# Substitutions in a minibinder against bacterial S-adenosylmethionine decarboxylase proenzyme

The target is a bacterial S-adenosylmethionine decarboxylase proenzyme.

Target sequence: MNQRPLTSHHLSGIVPLQESIKKMGAAELTCLLKEAVKQSGLDVMADVAVDFAPHGASAVVVLKESHAAVHIWPEHESATIDIHVCDYMSDNLSKARLLAQALSQSLSGHSRQEHCRWNELTMQ

Starting binder sequence: GSNRASLSVDSPERAEMIIRELLSTIFMKSLPDEDLREAFRRMKTPGDFLKLVERLEKRAASQGDSRRAQVLKRELEILRLLIEMMES

The two are predicted to dock like this:
Amino acid sequence: MNQRPLTSHHLSGIVPLQESIKKMGAAELTCLLKEAVKQSGLDVMADVAVDFAPHGASAVVVLKESHAAVHIWPEHESATIDIHVCDYMSDNLSKARLLAQALSQSLSGHSRQEHCRWNELTMQ
Amino acid sequence: GSNRASLSVDSPERAEMIIRELLSTIFMKSLPDEDLREAFRRMKTPGDFLKLVERLEKRAASQGDSRRAQVLKRELEILRLLIEMMES
């Protein structure tokens, strides 16, 4: 018998980059992402980050059955953000929304409602 | 290669954790491809993960340089680095 899958929430964003972020490397991006996760009430279990040639960086943090990823695309003057959380023991959607807002602000200088494109999808 | 990494992953177990989470999300967001879903269900070894990454790389290449394909290609590069760590 198949067990019913947990409810999950996926938030995907494309945000413009502040000038100060465009040249950010993997180490600085990791710090930015971990701080935003901490401020949102989520805990990092593991992380990886990569610098890309000729420019750009990516950082991924893993949470309990969840993750957040930020990819810097200087050539598009934008970042892409992916947040996946599961409703494991509590409602994590509100925390995911706080994370989306924090990352929009830190990467672009705007709220997620301004100049950013966000999509939310809930799946079971 | 040119993708010198700031890797904070300190163990094969943590690398596998990240690999499984990223792959699960890729499948949830993008795939009616039953062959890839079946491969994902059977994964146990670094070789299994590498085979799946190779199949996904072919799919990304067939999508050209769309924004979705660019993100997927970058995620697959991260997955390859993690698989190398898992083998250590």

All structures and effects on binding described here come from computational prediction, not from laboratory measurement.

## S6Y and E75H

The starting design is the first template, and substituting S6Y and E75H into it reduces predicted binding. On the binder's first strand, Y6 keeps serine's backbone pairing with target A49 and adds a hydrogen bond to target D51. In helix 4, H75 replaces an acid lying near target D82 and hydrogen-bonds to target H71. Both changes look favorable locally, so the contacts do not explain the result.

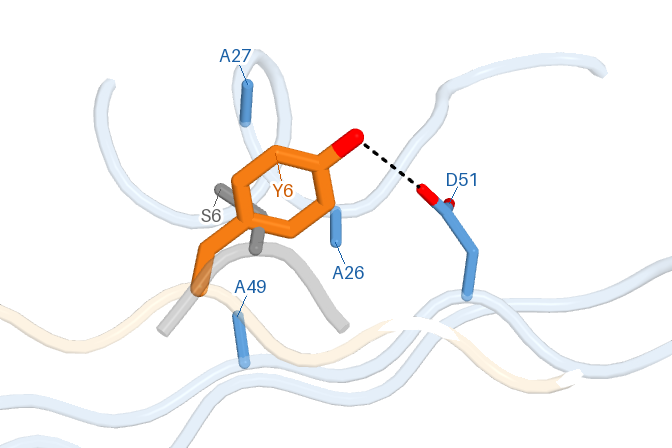
S6Y, with the old side chain in gray, the new one in orange, and target A26, A49 and D51 in blue. Each close-up shows one of several predicted models, with close polar atoms joined by dashes; the discussion ignores those that don't recur across predictions.

## E21W and M28I

The variant carrying E21W and M28I, both in helix 1, is expected to be a weaker binder. Tryptophan spreads onto target E65 and C86 but gives up glutamate's hydrogen bond to target H84. I28 retains methionine's contacts with target H10 and M123 and also reaches H84. Binder R14 loses its hydrogen bond to the target M45 backbone, suggesting that the new shapes shift the helix.

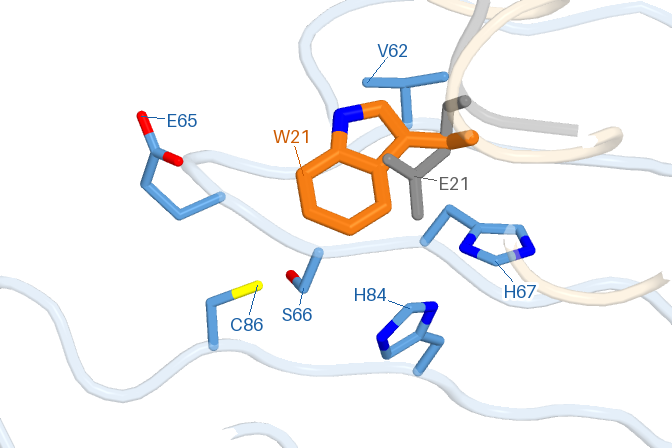
E21W beside target E65, S66, H67, H84 and C86.

## L7Q and L81E

Together, L7Q and L81E are predicted to be severely damaging. The template's leucines, in strand 1 and helix 4, rest against target V48 and V50, whereas Q7 only grazes target A49 and E81 hardly reaches V50. Hydrogen bonds from binder N3 to target A53 and binder E21 to target H84 also disappear. Polar side chains probably make poor partners for these nonpolar valines.

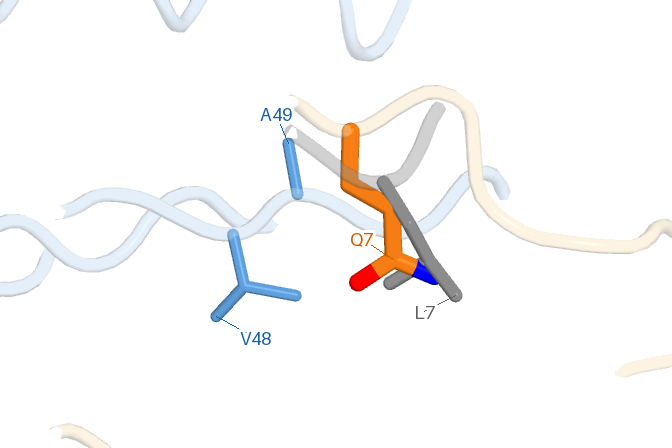
L7Q next to target V48 and A49.

## L7V and V71A

With L7V and V71A, the design comes out far behind in the prediction. V7 still meets target V48, but shortening V71 in helix 4 removes its contact with target T80 and most of its contact with target W73. Binder L81 also leaves target V50. Both replacements are nonpolar, so lost volume is a plausible cause, though their shares cannot be separated.

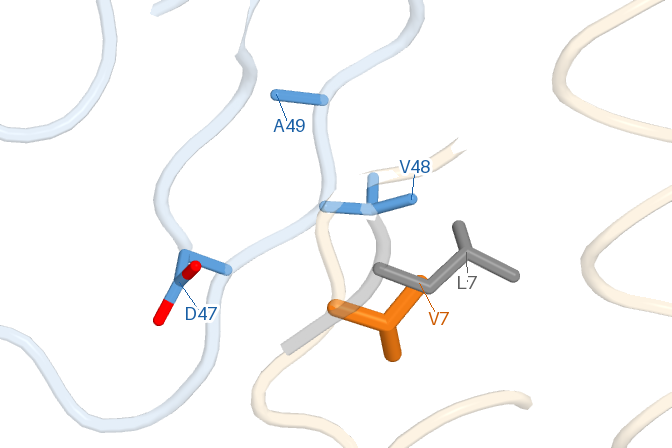
L7V alongside target D47, V48 and A49.

## N3H and E75K

Combining N3H with E75K greatly reduces predicted binding. The binder's loop residue N3 lies against target F52 and hydrogen-bonds to the backbone of target A53, while H3 merely brushes A53. K75 turns the like-charge pairing with target D82 into a salt bridge. Either that bridge cannot make up for the loosened loop, or lysine carries a cost of its own.

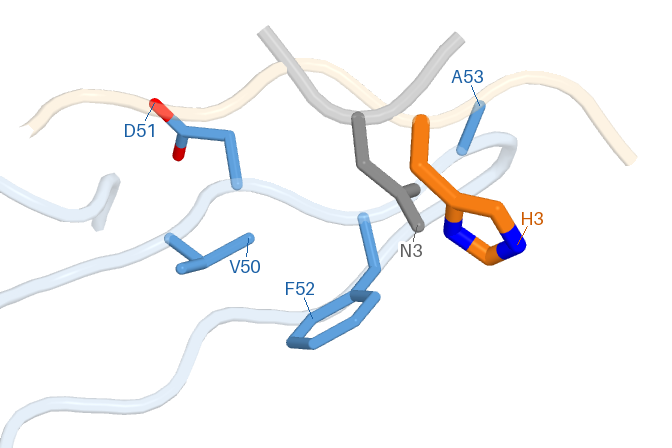
N3H near target V50, D51, F52 and A53.

## M28V and R67S

M28V with R67S is expected to give a weaker binder. V28 keeps the contact with target M123 but no longer reaches target H10. In helix 4, R67 leans on target H76 and hydrogen-bonds to target S78, whereas serine finds no lasting partner. Both positions may need a long side chain to span the gap.

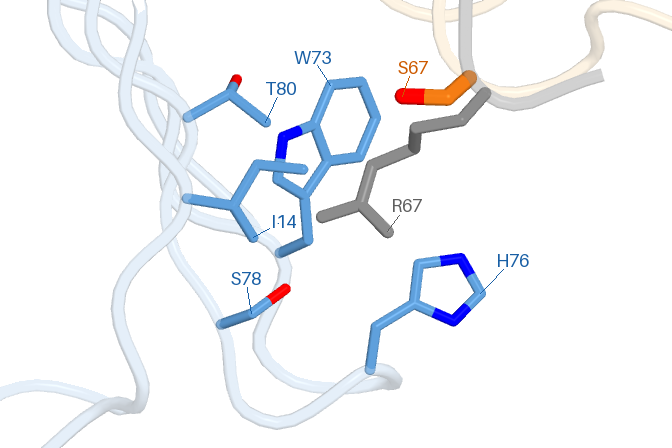
R67S with target W73, H76, S78 and T80.

## L7Q and E75D

Pairing L7Q with E75D puts the variant behind in the prediction. Q7 again loses leucine's contact with target V48. D75 gains a hydrogen bond to target H71 but, like glutamate, remains near the negative charge of target D82. The setback is smaller than with L7Q and L81E, suggesting that L81E is the more costly companion.

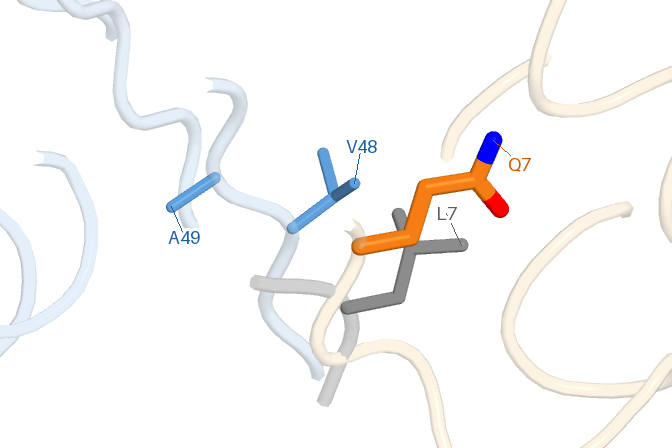
L7Q beside target strand residues V48 and A49.

## R74M and E75T

R74M and E75T, neighbors in helix 4, sharply reduce predicted binding. In the template, R74 lies among target F52, H71 and W73, hydrogen-bonding to target S58 and the backbone of target A57 and I72. The variant cannot be placed reliably on the target, so its contacts are unknown. Methionine lacks arginine's hydrogen-bond donors, a likely problem, although removing the acid at 75 may contribute.

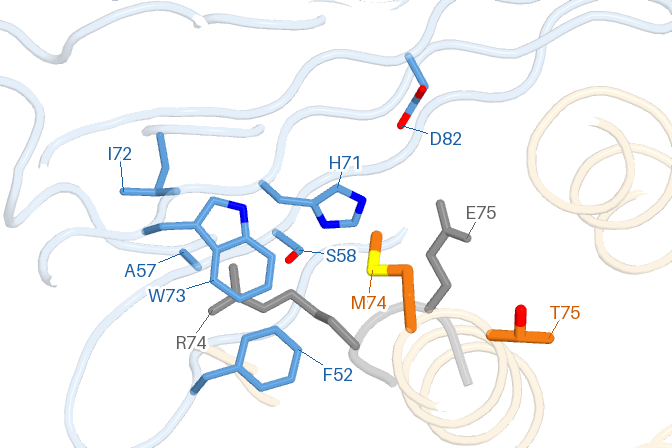
R74M and E75T laid onto the template's pose, with target F52, S58, H71, W73 and D82.

## T25D and Q70K

T25D and Q70K together improve predicted binding. In helix 1, D25 touches target H67 just as threonine does. In helix 4, K70 preserves glutamine's contact with target W73 and adds a hydrogen bond to target H76. Nearby, binder R67 now meets target T80 and binder V71 meets target H71, although binder E21 loses its bond to target H84. Closer seating of helix 4 may explain the gain, but neither substitution is isolated. This variant becomes the template.

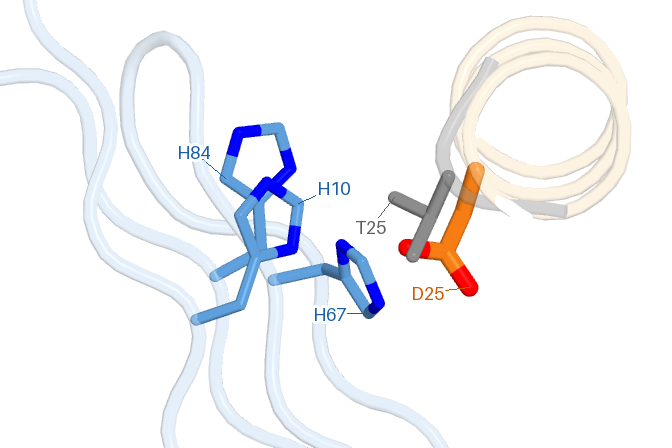
T25D among target H10, H67 and H84.

## L7A and R14L

On the new template, L7A with R14L is predicted to be damaging. A7 still touches target V48, though alanine offers much less nonpolar surface than leucine. In helix 1, L14 exchanges arginine's hydrogen bond to the target M45 backbone for contact with target A46. Either change could account for the decline.

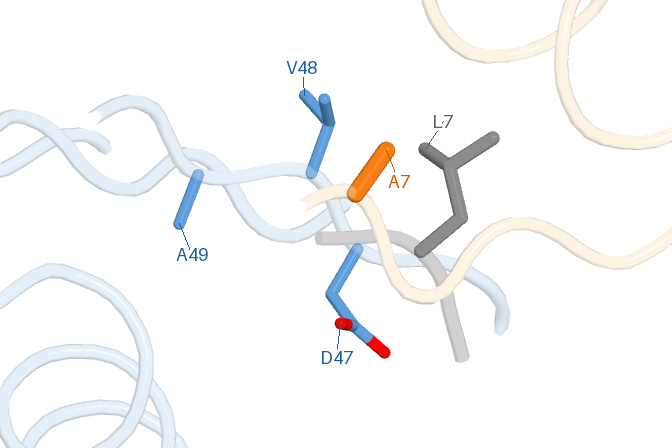
L7A next to target D47, V48 and A49.

## S6N and R74T

The S6N and R74T variant is expected to be a much weaker binder. S6 only skims target A49 in this template, so it has little contact to lose, while R74 holds its network with target A57, S58 and I72. No dependable bound arrangement emerges for the variant. Threonine is probably too short to replace arginine here.

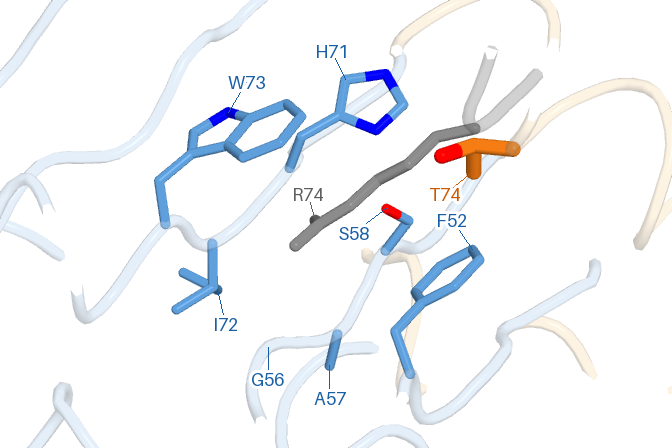
R74T superimposed on the template's pose, with target F52, A57, S58, I72 and W73.

## D25E and E75P

Predicted binding is greatly reduced by D25E with E75P. Where D25 rests on target H67, the longer E25 presses its negative charge toward target D82. P75 removes an acid from that neighborhood and touches target H71, but proline lacks the backbone NH that sustains a helix. Charge repulsion and distortion of helix 4 are both plausible causes.

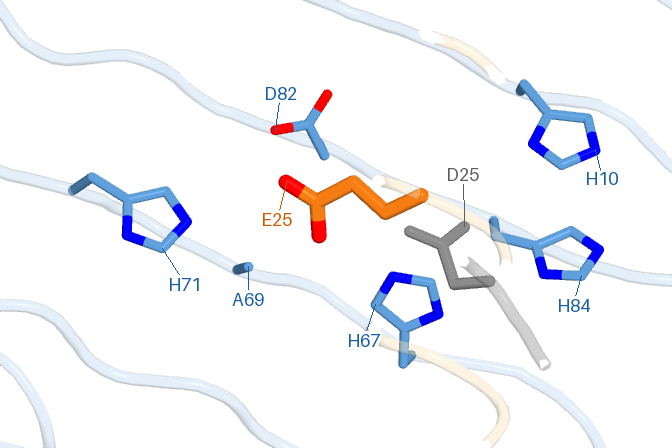
D25E with target H10, H67, D82 and H84.

## S6Y and S8N

S6Y and S8N, both on strand 1, come out ahead in the prediction. Y6 replaces a glancing contact with packing against target A26, backbone pairing with target A49 and a hydrogen bond to target D51. N8, like serine, hydrogen-bonds to target D47, and it also rests against that residue and pairs with it backbone to backbone. Binder E21 regains its bond to target H84, and binder D25 gains one to target H10.

Firmer strand pairing is a reasonable explanation, and this variant becomes the template. Y6 makes the same contacts in the earlier variant with E75H, so the opposite outcomes probably reflect the partner substitution or the changed template.

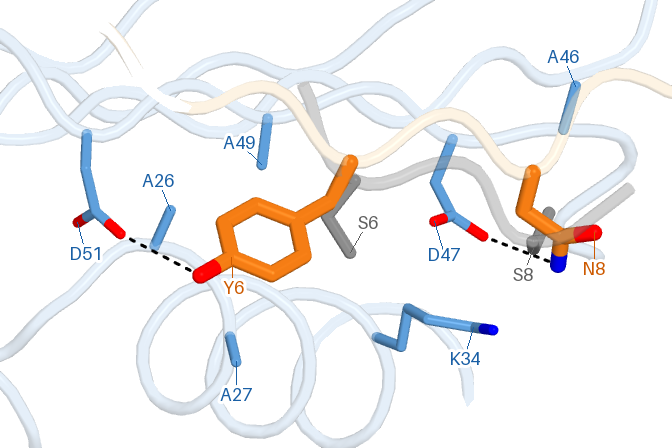
S6Y and S8N alongside target A26, D47, A49 and D51.

## N3P and K29H

N3P combined with K29H is predicted to be highly damaging. P3 stays against target F52 but loses asparagine's contact with target V50 and its hydrogen bond to the target A53 backbone. In helix 1, K29 forms a salt bridge with target D82, which the shorter, mostly neutral histidine scarcely reaches. Either lost polar link could matter.

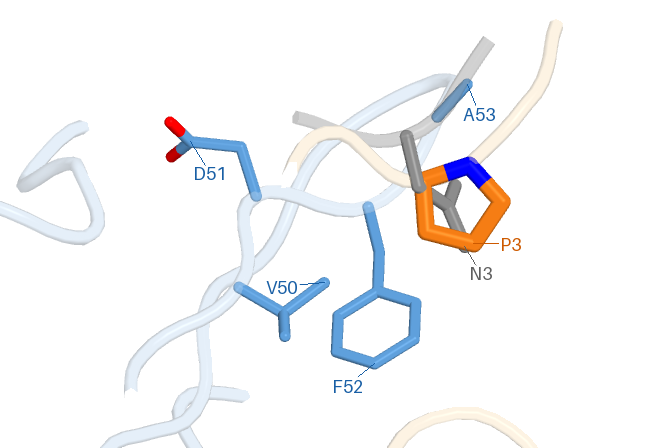
N3P beside target V50, F52 and A53.

## R4K and E21H

With R4K and E21H, predicted binding is essentially unchanged. Position 4 pairs with target D51 through its backbone, which lysine supplies as well as arginine. H21 keeps the hydrogen bond to target H67, lacks the one to target H84, and adds contact with target V62 and E65. A negative charge at 21 therefore seems dispensable. The template stays as it is.

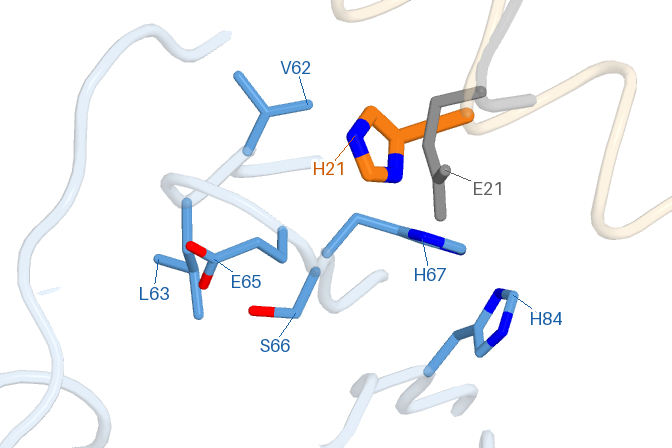
E21H near target V62, E65, S66, H67 and H84.

## N3I and R74F

The variant with N3I and R74F falls far behind in the prediction. I3 still covers target V50 and F52 but lacks the hydrogen bond to target A53. F74 lies against target V50, F52, S58, V60 and H71, yet makes none of arginine's hydrogen bonds. Nonpolar contact apparently cannot replace the polar interactions lost at one or both positions.

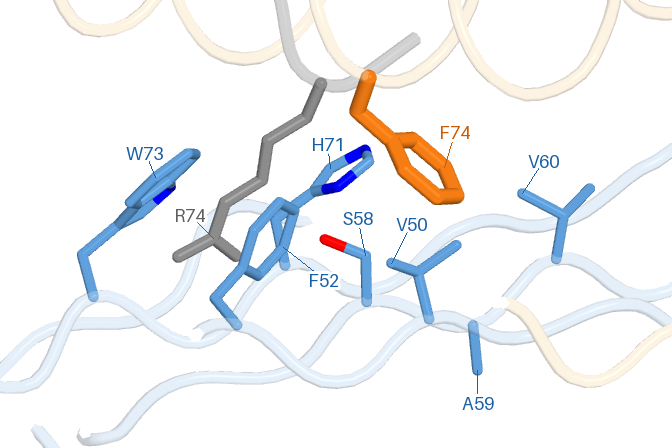
R74F among target V50, F52, S58, V60, H71 and W73.

## R4K and D25N

R4K with D25N is predicted to be tolerated, performing about as well as the template. K4 again preserves backbone pairing with target D51. N25 stays against target H67 without aspartate's hydrogen bond to target H10, suggesting that neither that bond nor the charge is essential. Neither substitution is carried forward.

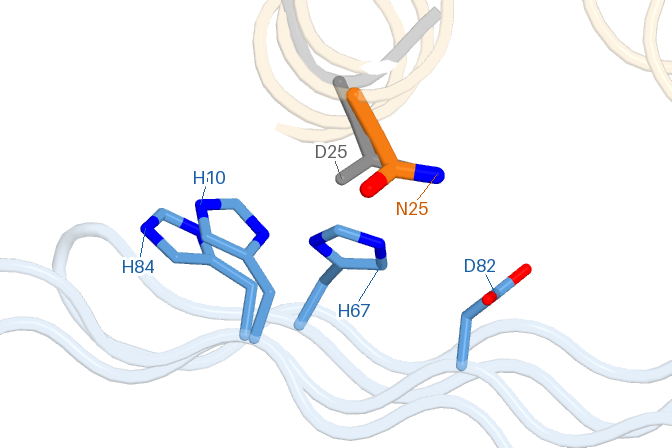
D25N beside target H10, H67, D82 and H84.

## The design with S6Y, S8N, T25D and Q70K

The best design overall carries S6Y, S8N, T25D and Q70K. It is expected to be a stronger binder than the starting design, and its interface is modelled with confidence.

Final binder sequence: GSNRAYLNVDSPERAEMIIRELLSDIFMKSLPDEDLREAFRRMKTPGDFLKLVERLEKRAASQGDSRRAKVLKRELEILRLLIEMMES

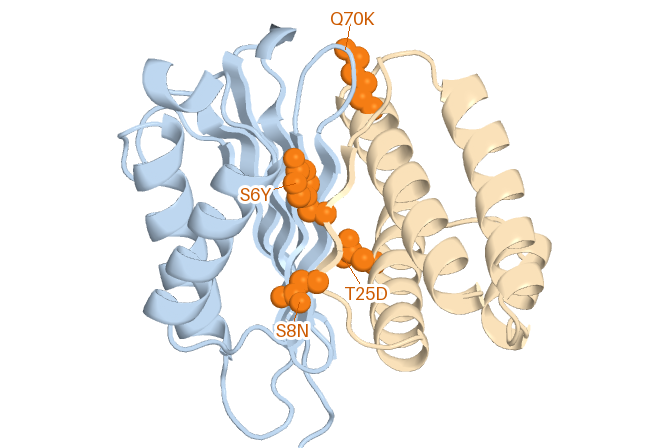
The whole final complex, with the target in pale blue, the binder in pale orange, and the side chains from S6Y, S8N, T25D and Q70K as orange spheres.

## What this target wants from a binder

The predictions favor a binder strand paired along target D47 to D51, with tyrosine at binder position 6, asparagine at 8 and leucine at 7 against target V48. Binder position 4 accepts arginine or lysine, while position 3 appears to need asparagine's hydrogen bond to target A53. Because the substitutions come in pairs, these individual preferences are inferences.

In helix 4, the clearest predicted preference is for R74, which combines contact with the target's aromatic rings and hydrogen bonds to its backbone. Long basic residues at binder positions 67 and 70 suit the region around target H76, supported by valine at 71 and probably leucine at 81. In helix 1, the predictions favor glutamate or histidine at 21, aspartate or asparagine at 25, methionine at 28, and lysine at 29 facing target D82.

The changes to avoid, according to the predictions, are replacing binder R74 or N3, making the nonpolar contacts smaller or polar, and putting proline in helix 4. Binder E75 is also best retained: despite its like-charge neighbor, target D82, every variant that alters it is predicted to bind more weakly.